Designing a Minibinder for a Bacterial SCP2 Domain

The target is a bacterial SCP2 sterol-binding domain-containing protein.

Target sequence: MGEIRIIGELNGLGATLLPIMEQNVDNPDRMKKLRGITGSLTATEKSTGVTITIIFDKGAISLKDGPVEKPSAALWADFETVAAYSSGELNPVVGVITGRIKVRGNILKLLKMATIVRSD

Starting binder: EEEEEDDDDDEEINRYFERILKILKKAIKKAKDLGDEDAVKVLNEYVKKLEELKKRVEEQMKAEKS

Folding the sequences together gives this model.
């Protein structure tokens, strides 16, 4: 059974996403897709600069305040865009090509790791 | 126990790219039929960005199989 381990203080972006991540670690179908991933995803809310990093280690998932040195992937979006992705209203590829989501790093891993915050 | 469904995730991602490209191509044809040159220009830029993104994902998929 996967758990979300919190490293340090939980910032507002982390607090918003944590309940969704907790639902997903209780979902066997979602975790089947995530168990094979080792890597990290840094997410930054563009208007405030608030940053979290989600760390994946073979089914162990950690949520950290702030960035890490060499994340597998990084993304930048505002809160409304994060909510649209999480609810299933926004296709992540459409978000990237239209400029709503800025991305760096390993795009394939980013697409897989970001499913941890999907609520639908 | 290992599962064969890892390929389903990668194929689903590829299907997303193909679906979006198809939608964009249909939209470009409609914009051309309407003479909306600004829309054609914007939609062609989206196709270019989609193809660049797809190429990056395909490179990662090859790296995982090697």
């Amino acid at each position: 059974m996967g758990e979300i381990r919190i490293i340090g203080e939980l910032n507002g972006l982390g607090a918003t996403l944590l309940p969704i991540m907790e639902q997903n670690v209780d979902n066997p179908d979602r975790m089947k897709k995530l168990r094979g991933i080792t890597g990290s995803l840094t997410a930054t809310e563009k208007s405030t600069g608030v940053t979290i990093t989600i760390i994946f280690d073979k089914g162990a998932i950690s949520l950290k305040d702030g960035p890490v040195e060499k994340p597998s992937a990084a993304l930048w979006a505002d809160f409304e865009t994060v909510a649209a992705y999480s609810s299933g209203e926004l296709n992540p590829v459409v978000g990237v090509i239209t400029g709503r989501i800025k991305v760096r790093g390993n795009i394939l891993k980013l697409l897989k790791m970001a499913t941890i915050v999907r609520s639908d | 126990e290992e599962e064969e469904e890892d390929d389903d995730d990668d194929e689903e991602i590829n299907r997303y790219f193909e679906r979006i490209l198809k939608i964009l191509k249909k939209a470009i044809k409609k914009a051309k039929d309407l003479g909306d040159e600004d829309a054609v220009k914007v939609l062609n830029e989206y196709v270019k960005k989609l193809e660049e993104l797809k190429k990056r994902v395909e490179e990662q998929m090859k790296a995982e199989k090697s």

Every structure and outcome here reflects a computer's prediction of the interface, and none was measured in a laboratory.

Round 1. What happens when the binder's first helix takes the mutation F17->Y? Result: The variant scores below the parent, here the starting design. F17 rests against the target's V93, but with tyrosine the binder has no reliable predicted placement. The added hydroxyl may be hard to accommodate at a hydrophobic contact.

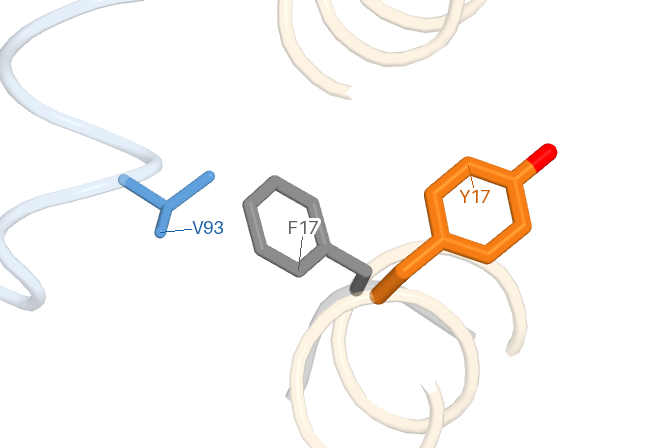
F17->Y near the target's V93, with the old side chain gray, the new one orange and target residues blue. The close-ups each come from a single predicted structure, whose polar contacts are dashed; the text goes by what most predictions agree on, which may be fewer bonds.

Round 2. How does the binder fare with I20->N in helix 1 and E64->Q in helix 2? Result: Together they score below the parent. I20 covers the target's V93 and V94, and E64 forms a salt bridge with its K112; the variant has no dependable pose. Either a polar amide facing the valines or the lost charge could be responsible.

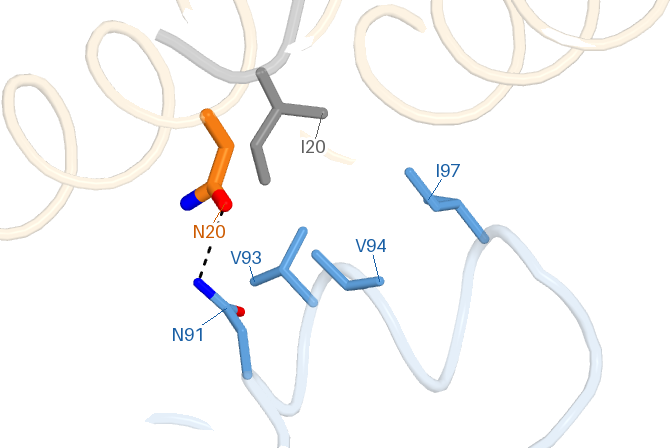
I20->N beside the target's N91, V93, V94 and I97.

Round 3. What does L50->R do in helix 2? Result: It scores below the parent. Leucine lies against the target's I97, whereas arginine leaves the docking uncertain. A long, charged side chain probably suits this greasy surface poorly.

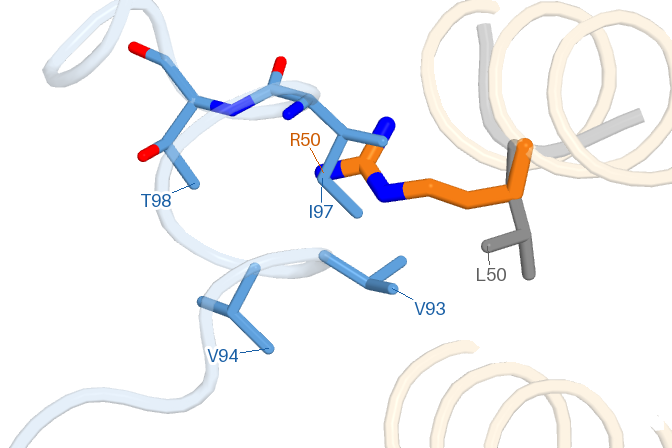
L50->R, with the variant laid onto the parent's pose, near the target's V93, V94, I97 and T98.

Round 4. Where do K49->M and Q60->I, both in helix 2, leave the design? Result: This pair also scores below the parent. K49 leans on the target's I97, and Q60 on its N106 and L108, but the variant cannot be placed with confidence. Adding hydrophobic groups is apparently not enough, though the two effects cannot be separated.

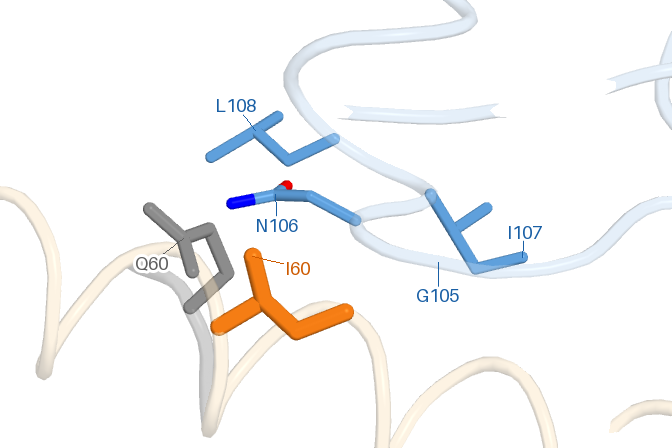
Q60->I, with the variant laid onto the parent's pose, near the target's G105, N106, I107 and L108.

Round 5. What comes of K25->R in helix 1? Result: It scores about level with the parent, which stays. Neither side chain keeps steady contact with the target, and the charge is preserved. Elsewhere, the binder's E12 pairs with the target's K33 and Y16 reaches its N91, while the E64 salt bridge lapses, all to no net effect.

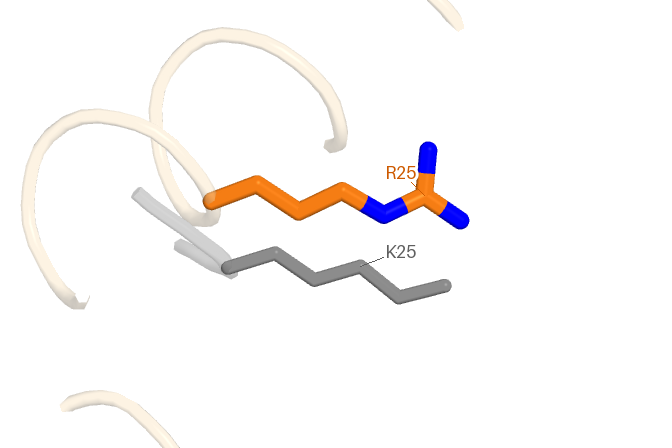
K25->R, with no target residue close enough to draw.

Round 6. How about E3->Q, near the start of helix 1? Result: The design scores much the same as the parent, so the mutation is not kept. Neither residue engages the target steadily, which may be why the charge matters little. The binder's D9 and E64 lose their salt bridges but find other contacts, with the target's K112 and N106 respectively.

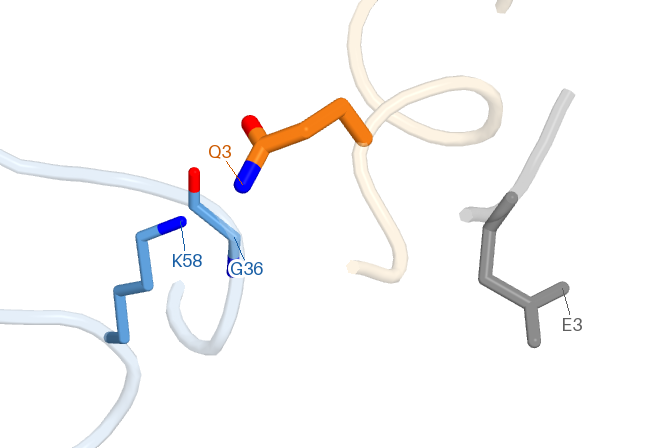
E3->Q, with the old binder laid onto the new pose, near the target's G36 and K58.

Round 7. What follows from E5->V in the same helix? Result: The variant roughly ties the parent and is set aside. E5 touches the target's K32, while the shorter valine finds no lasting partner. The binder's E12 also replaces D9 in pairing with the target's K33, suggesting that this charged edge has interchangeable contacts.

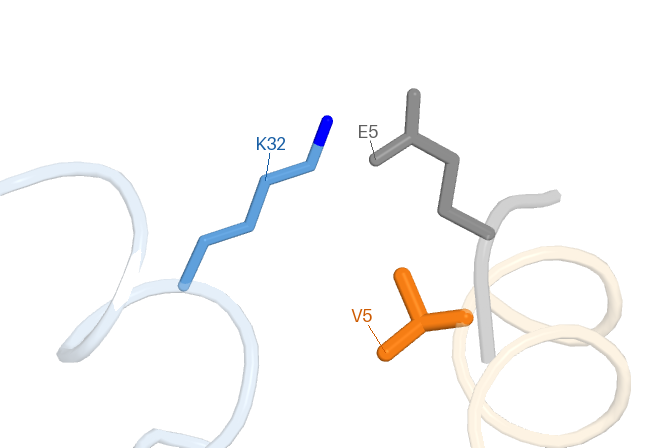
E5->V beside the target's K32.

Round 8. What does position 17 make of F17->W? Result: Tryptophan scores below the parent. Phenylalanine's contact with the target's V93 gives way to an unsettled pose. Both tyrosine and tryptophan add size and a polar group, so this site seems to favor the smaller, wholly nonpolar ring.

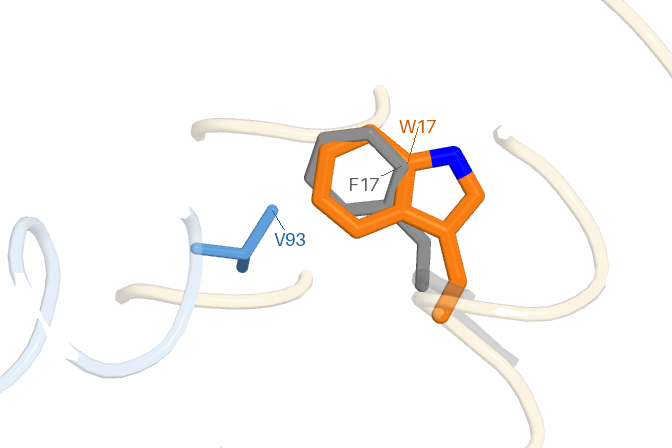
F17->W beside the target's V93.

Round 9. How does L50->A turn out? Result: It scores on a par with the parent and is not carried forward. Alanine still touches the target's I97, though the binder's distant E64 salt bridge drops out. Taken with arginine, this suggests that position 50 can spare bulk but does poorly with a large, charged group.

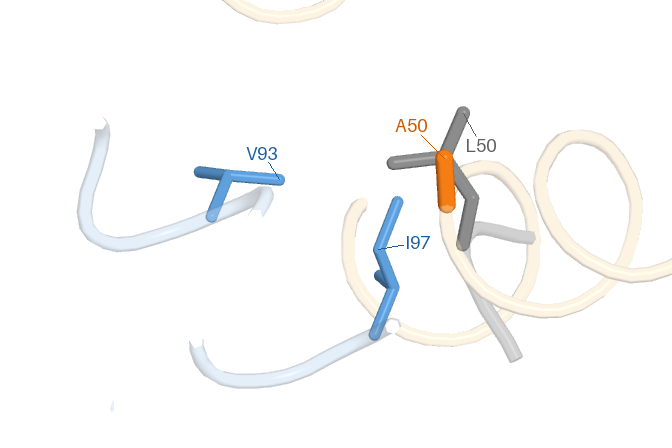
L50->A near the target's V93 and I97.

Round 10. What is the effect of L53->E in helix 2? Result: The design scores below the parent. L53 nestles among the target's V93, V96 and I107, and with glutamate no convincing pose emerges. Burying a carboxylate there would likely mean shedding water without gaining a charged partner.

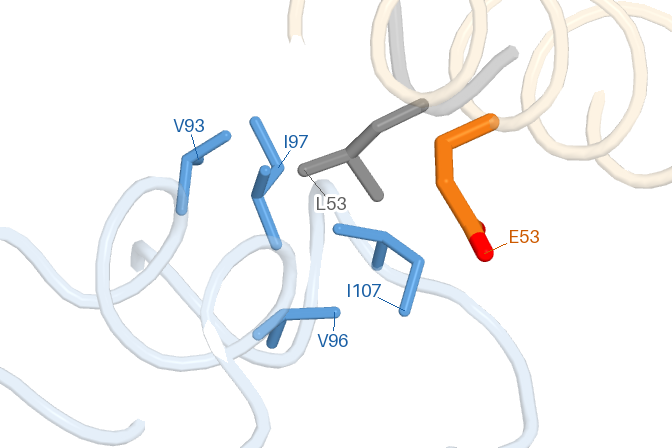
L53->E among the target's V93, V96, I97 and I107.

Round 11. What happens with D10->N in helix 1? Result: It scores above the parent and takes its place. A salt bridge to the target's K112 becomes a hydrogen bond, so the contact survives without the charge. Elsewhere, the binder's E12 takes over from D9 in the salt bridge to the target's K33, and Y16 reaches its N91. Similar shifts brought no gain in round 5, so the benefit may instead come from thinning a crowded run of acidic residues.

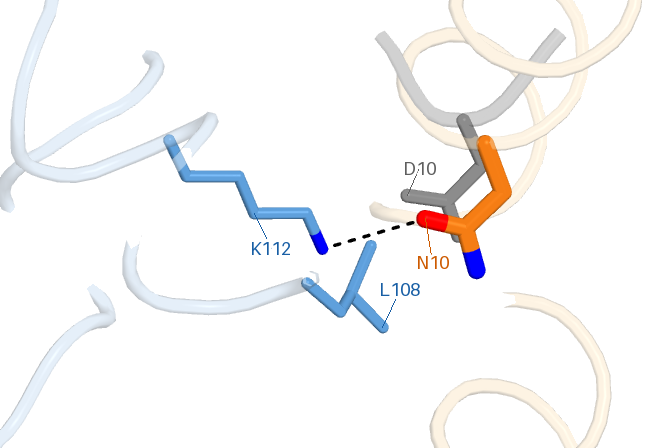
D10->N near the target's L108 and K112.

Round 12. How does the new parent respond to Q60->Y? Result: The variant scores below it. In this parent, Q60 hydrogen-bonds to the backbone of the target's G105, I107 and L108; with tyrosine, the placement becomes doubtful. Neither a bulky ring nor round 4's isoleucine can reproduce the amide's bonding, which may explain both setbacks.

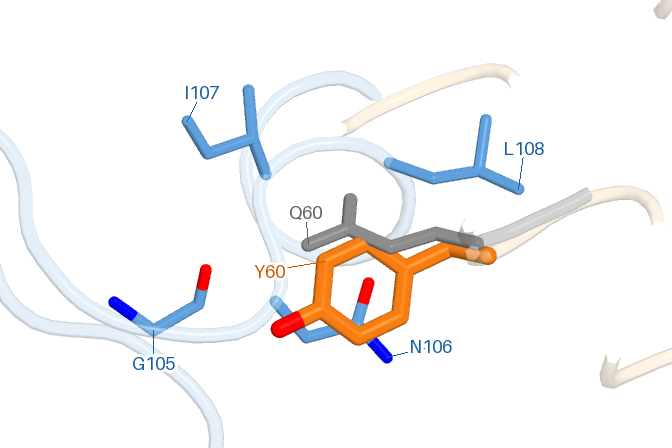
Q60->Y near the target's G105, N106, I107 and L108.

Round 13. What do L53->W and R56->I do together in helix 2? Result: They score below the parent. L53 contacts the target's V96 and I107, while R56 lies along I107 and hydrogen-bonds to the backbone of G105. No trustworthy pose remains. Tryptophan may crowd the patch, and isoleucine cannot make that bond, but neither is tested alone.

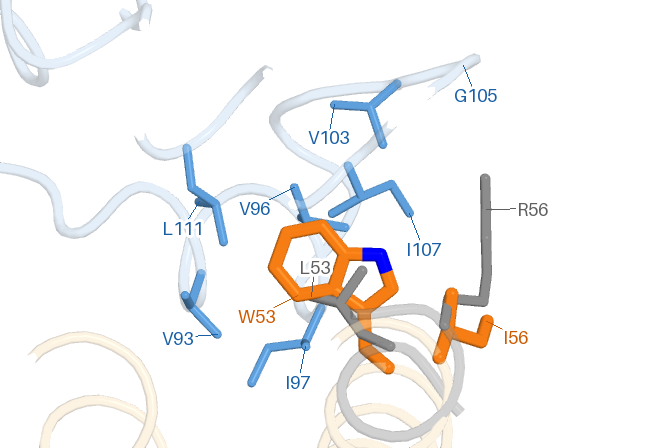
L53->W and R56->I near the target's V93, V96, I97, V103, G105, I107 and L111.

Round 14. And N10->H in helix 1, combined with E64->N in helix 2? Result: The combination scores below the parent. Both original residues hold the target's K112, N10 by a hydrogen bond and E64 by a salt bridge, and the variant's docking is unresolved. Disturbing both may be too much, although the salt bridge lapsed harmlessly in rounds 5, 6 and 9.

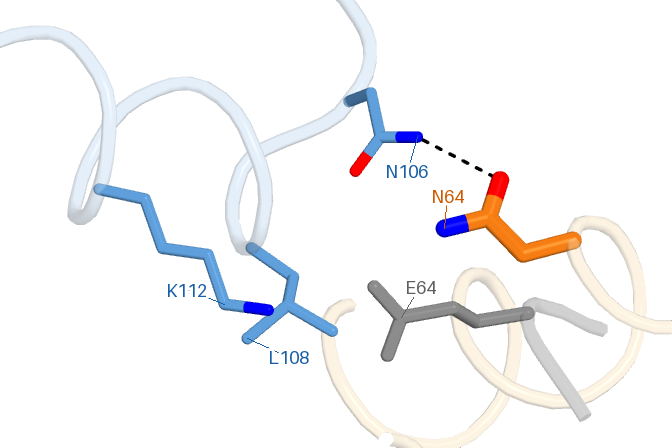
E64->N near the target's N106, L108 and K112.

Round 15. What does D9->A bring to helix 1? Result: Scoring above the parent, it becomes the new one, with N10 retained. D9 lay against the target's K33, whereas alanine only grazes its K112. The binder's E5 gains contact with the target's K32, and Y16 leaves its V93. These shifts hardly explain the gain; alanine may steady the helix and reduce repulsion among neighboring acids.

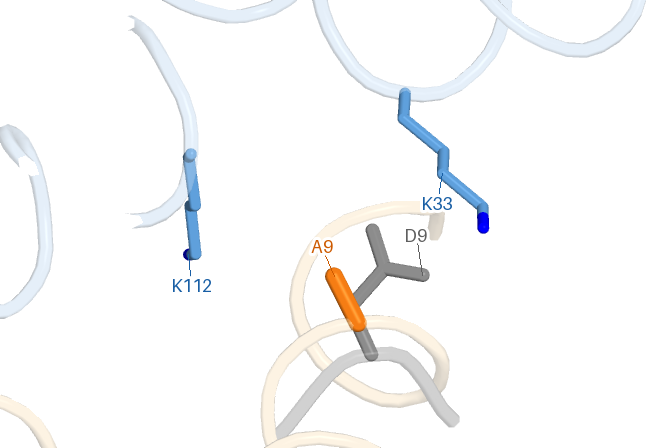
D9->A near the target's K33 and K112.

Round 16. How does M61->I fare in helix 2? Result: Isoleucine scores below the parent. Both side chains touch the target's L108, so the contacts offer no explanation. Flexible methionine may simply fit better than a stiffer, branched residue.

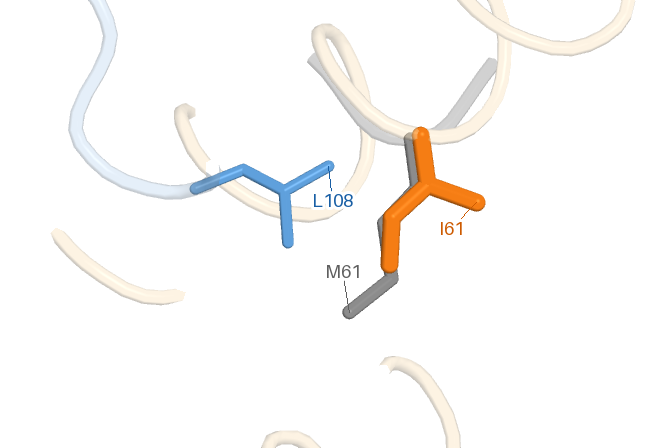
M61->I beside the target's L108.

Round 17. What happens when helix 1 takes Y16->F and I20->A? Result: The variant scores far above the parent, and both mutations are kept. Y16 only brushed the target's N91 and P92, but F16 settles against P92, T115 and R118, and its backbone hydrogen-bonds to N91. A20 keeps isoleucine's contact with the target's V93 and gives up V94. The binder's E5 gains a salt bridge to the target's R35, and D8 and A9 meet its K33, while R56 and Q60 lose some contacts around G105 to I107. Dropping the hydroxyl and shrinking a neighbor may let the helix seat better, but neither mutation can claim the credit alone.

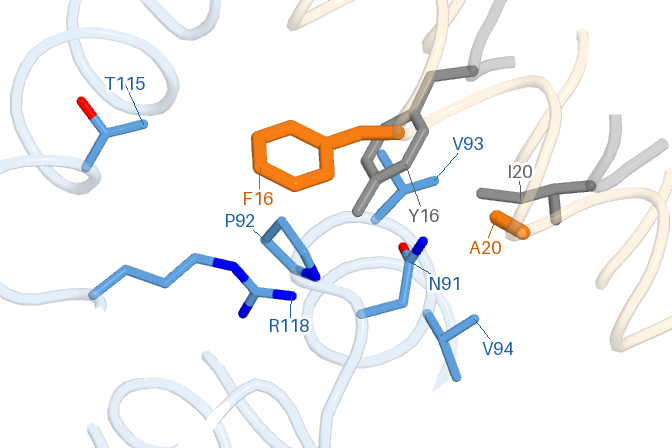
Y16->F and I20->A near the target's N91, P92, V93, V94, T115 and R118.

The best design overall carries D9->A, D10->N, Y16->F and I20->A. It scores far above the start, and its interface is predicted with confidence.

Final binder: EEEEEDDDANEEINRFFERALKILKKAIKKAKDLGDEDAVKVLNEYVKKLEELKKRVEEQMKAEKS

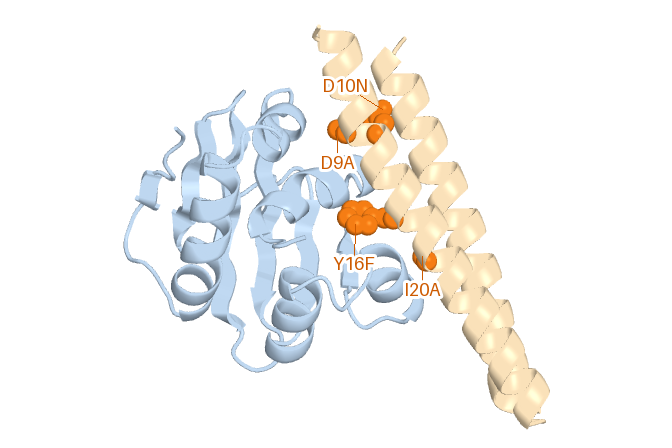
The final complex, with the target pale blue, the binder pale orange and the side chains that differ from the start as orange spheres.

What does this target want from a binder? The predictions favor nonpolar cover for its V93, V96, I97, I107, L108 and L111, supplied by the binder's I13, F17, Y46, L50, L53, V57 and M61. They favor phenylalanine at binder position 17, leucine at 53 and methionine at 61, while 50 accepts alanine too. Phenylalanine at 16, against the target's P92, T115 and R118, is favored together with a small alanine at 20.

Around that patch, the predictions favor keeping the binder's Q60 for hydrogen bonding to the target's backbone, and N10 and E64 as partners for its K112. The binder's E5, D8 and E12 pair with the target's R35, K32 and R30, yet neutral residues do better than aspartate at binder positions 9 and 10, even beside target lysines. The predictions argue against charged replacements at binder positions 50 and 53, larger rings at 17, tyrosine at 60 and isoleucine at 61.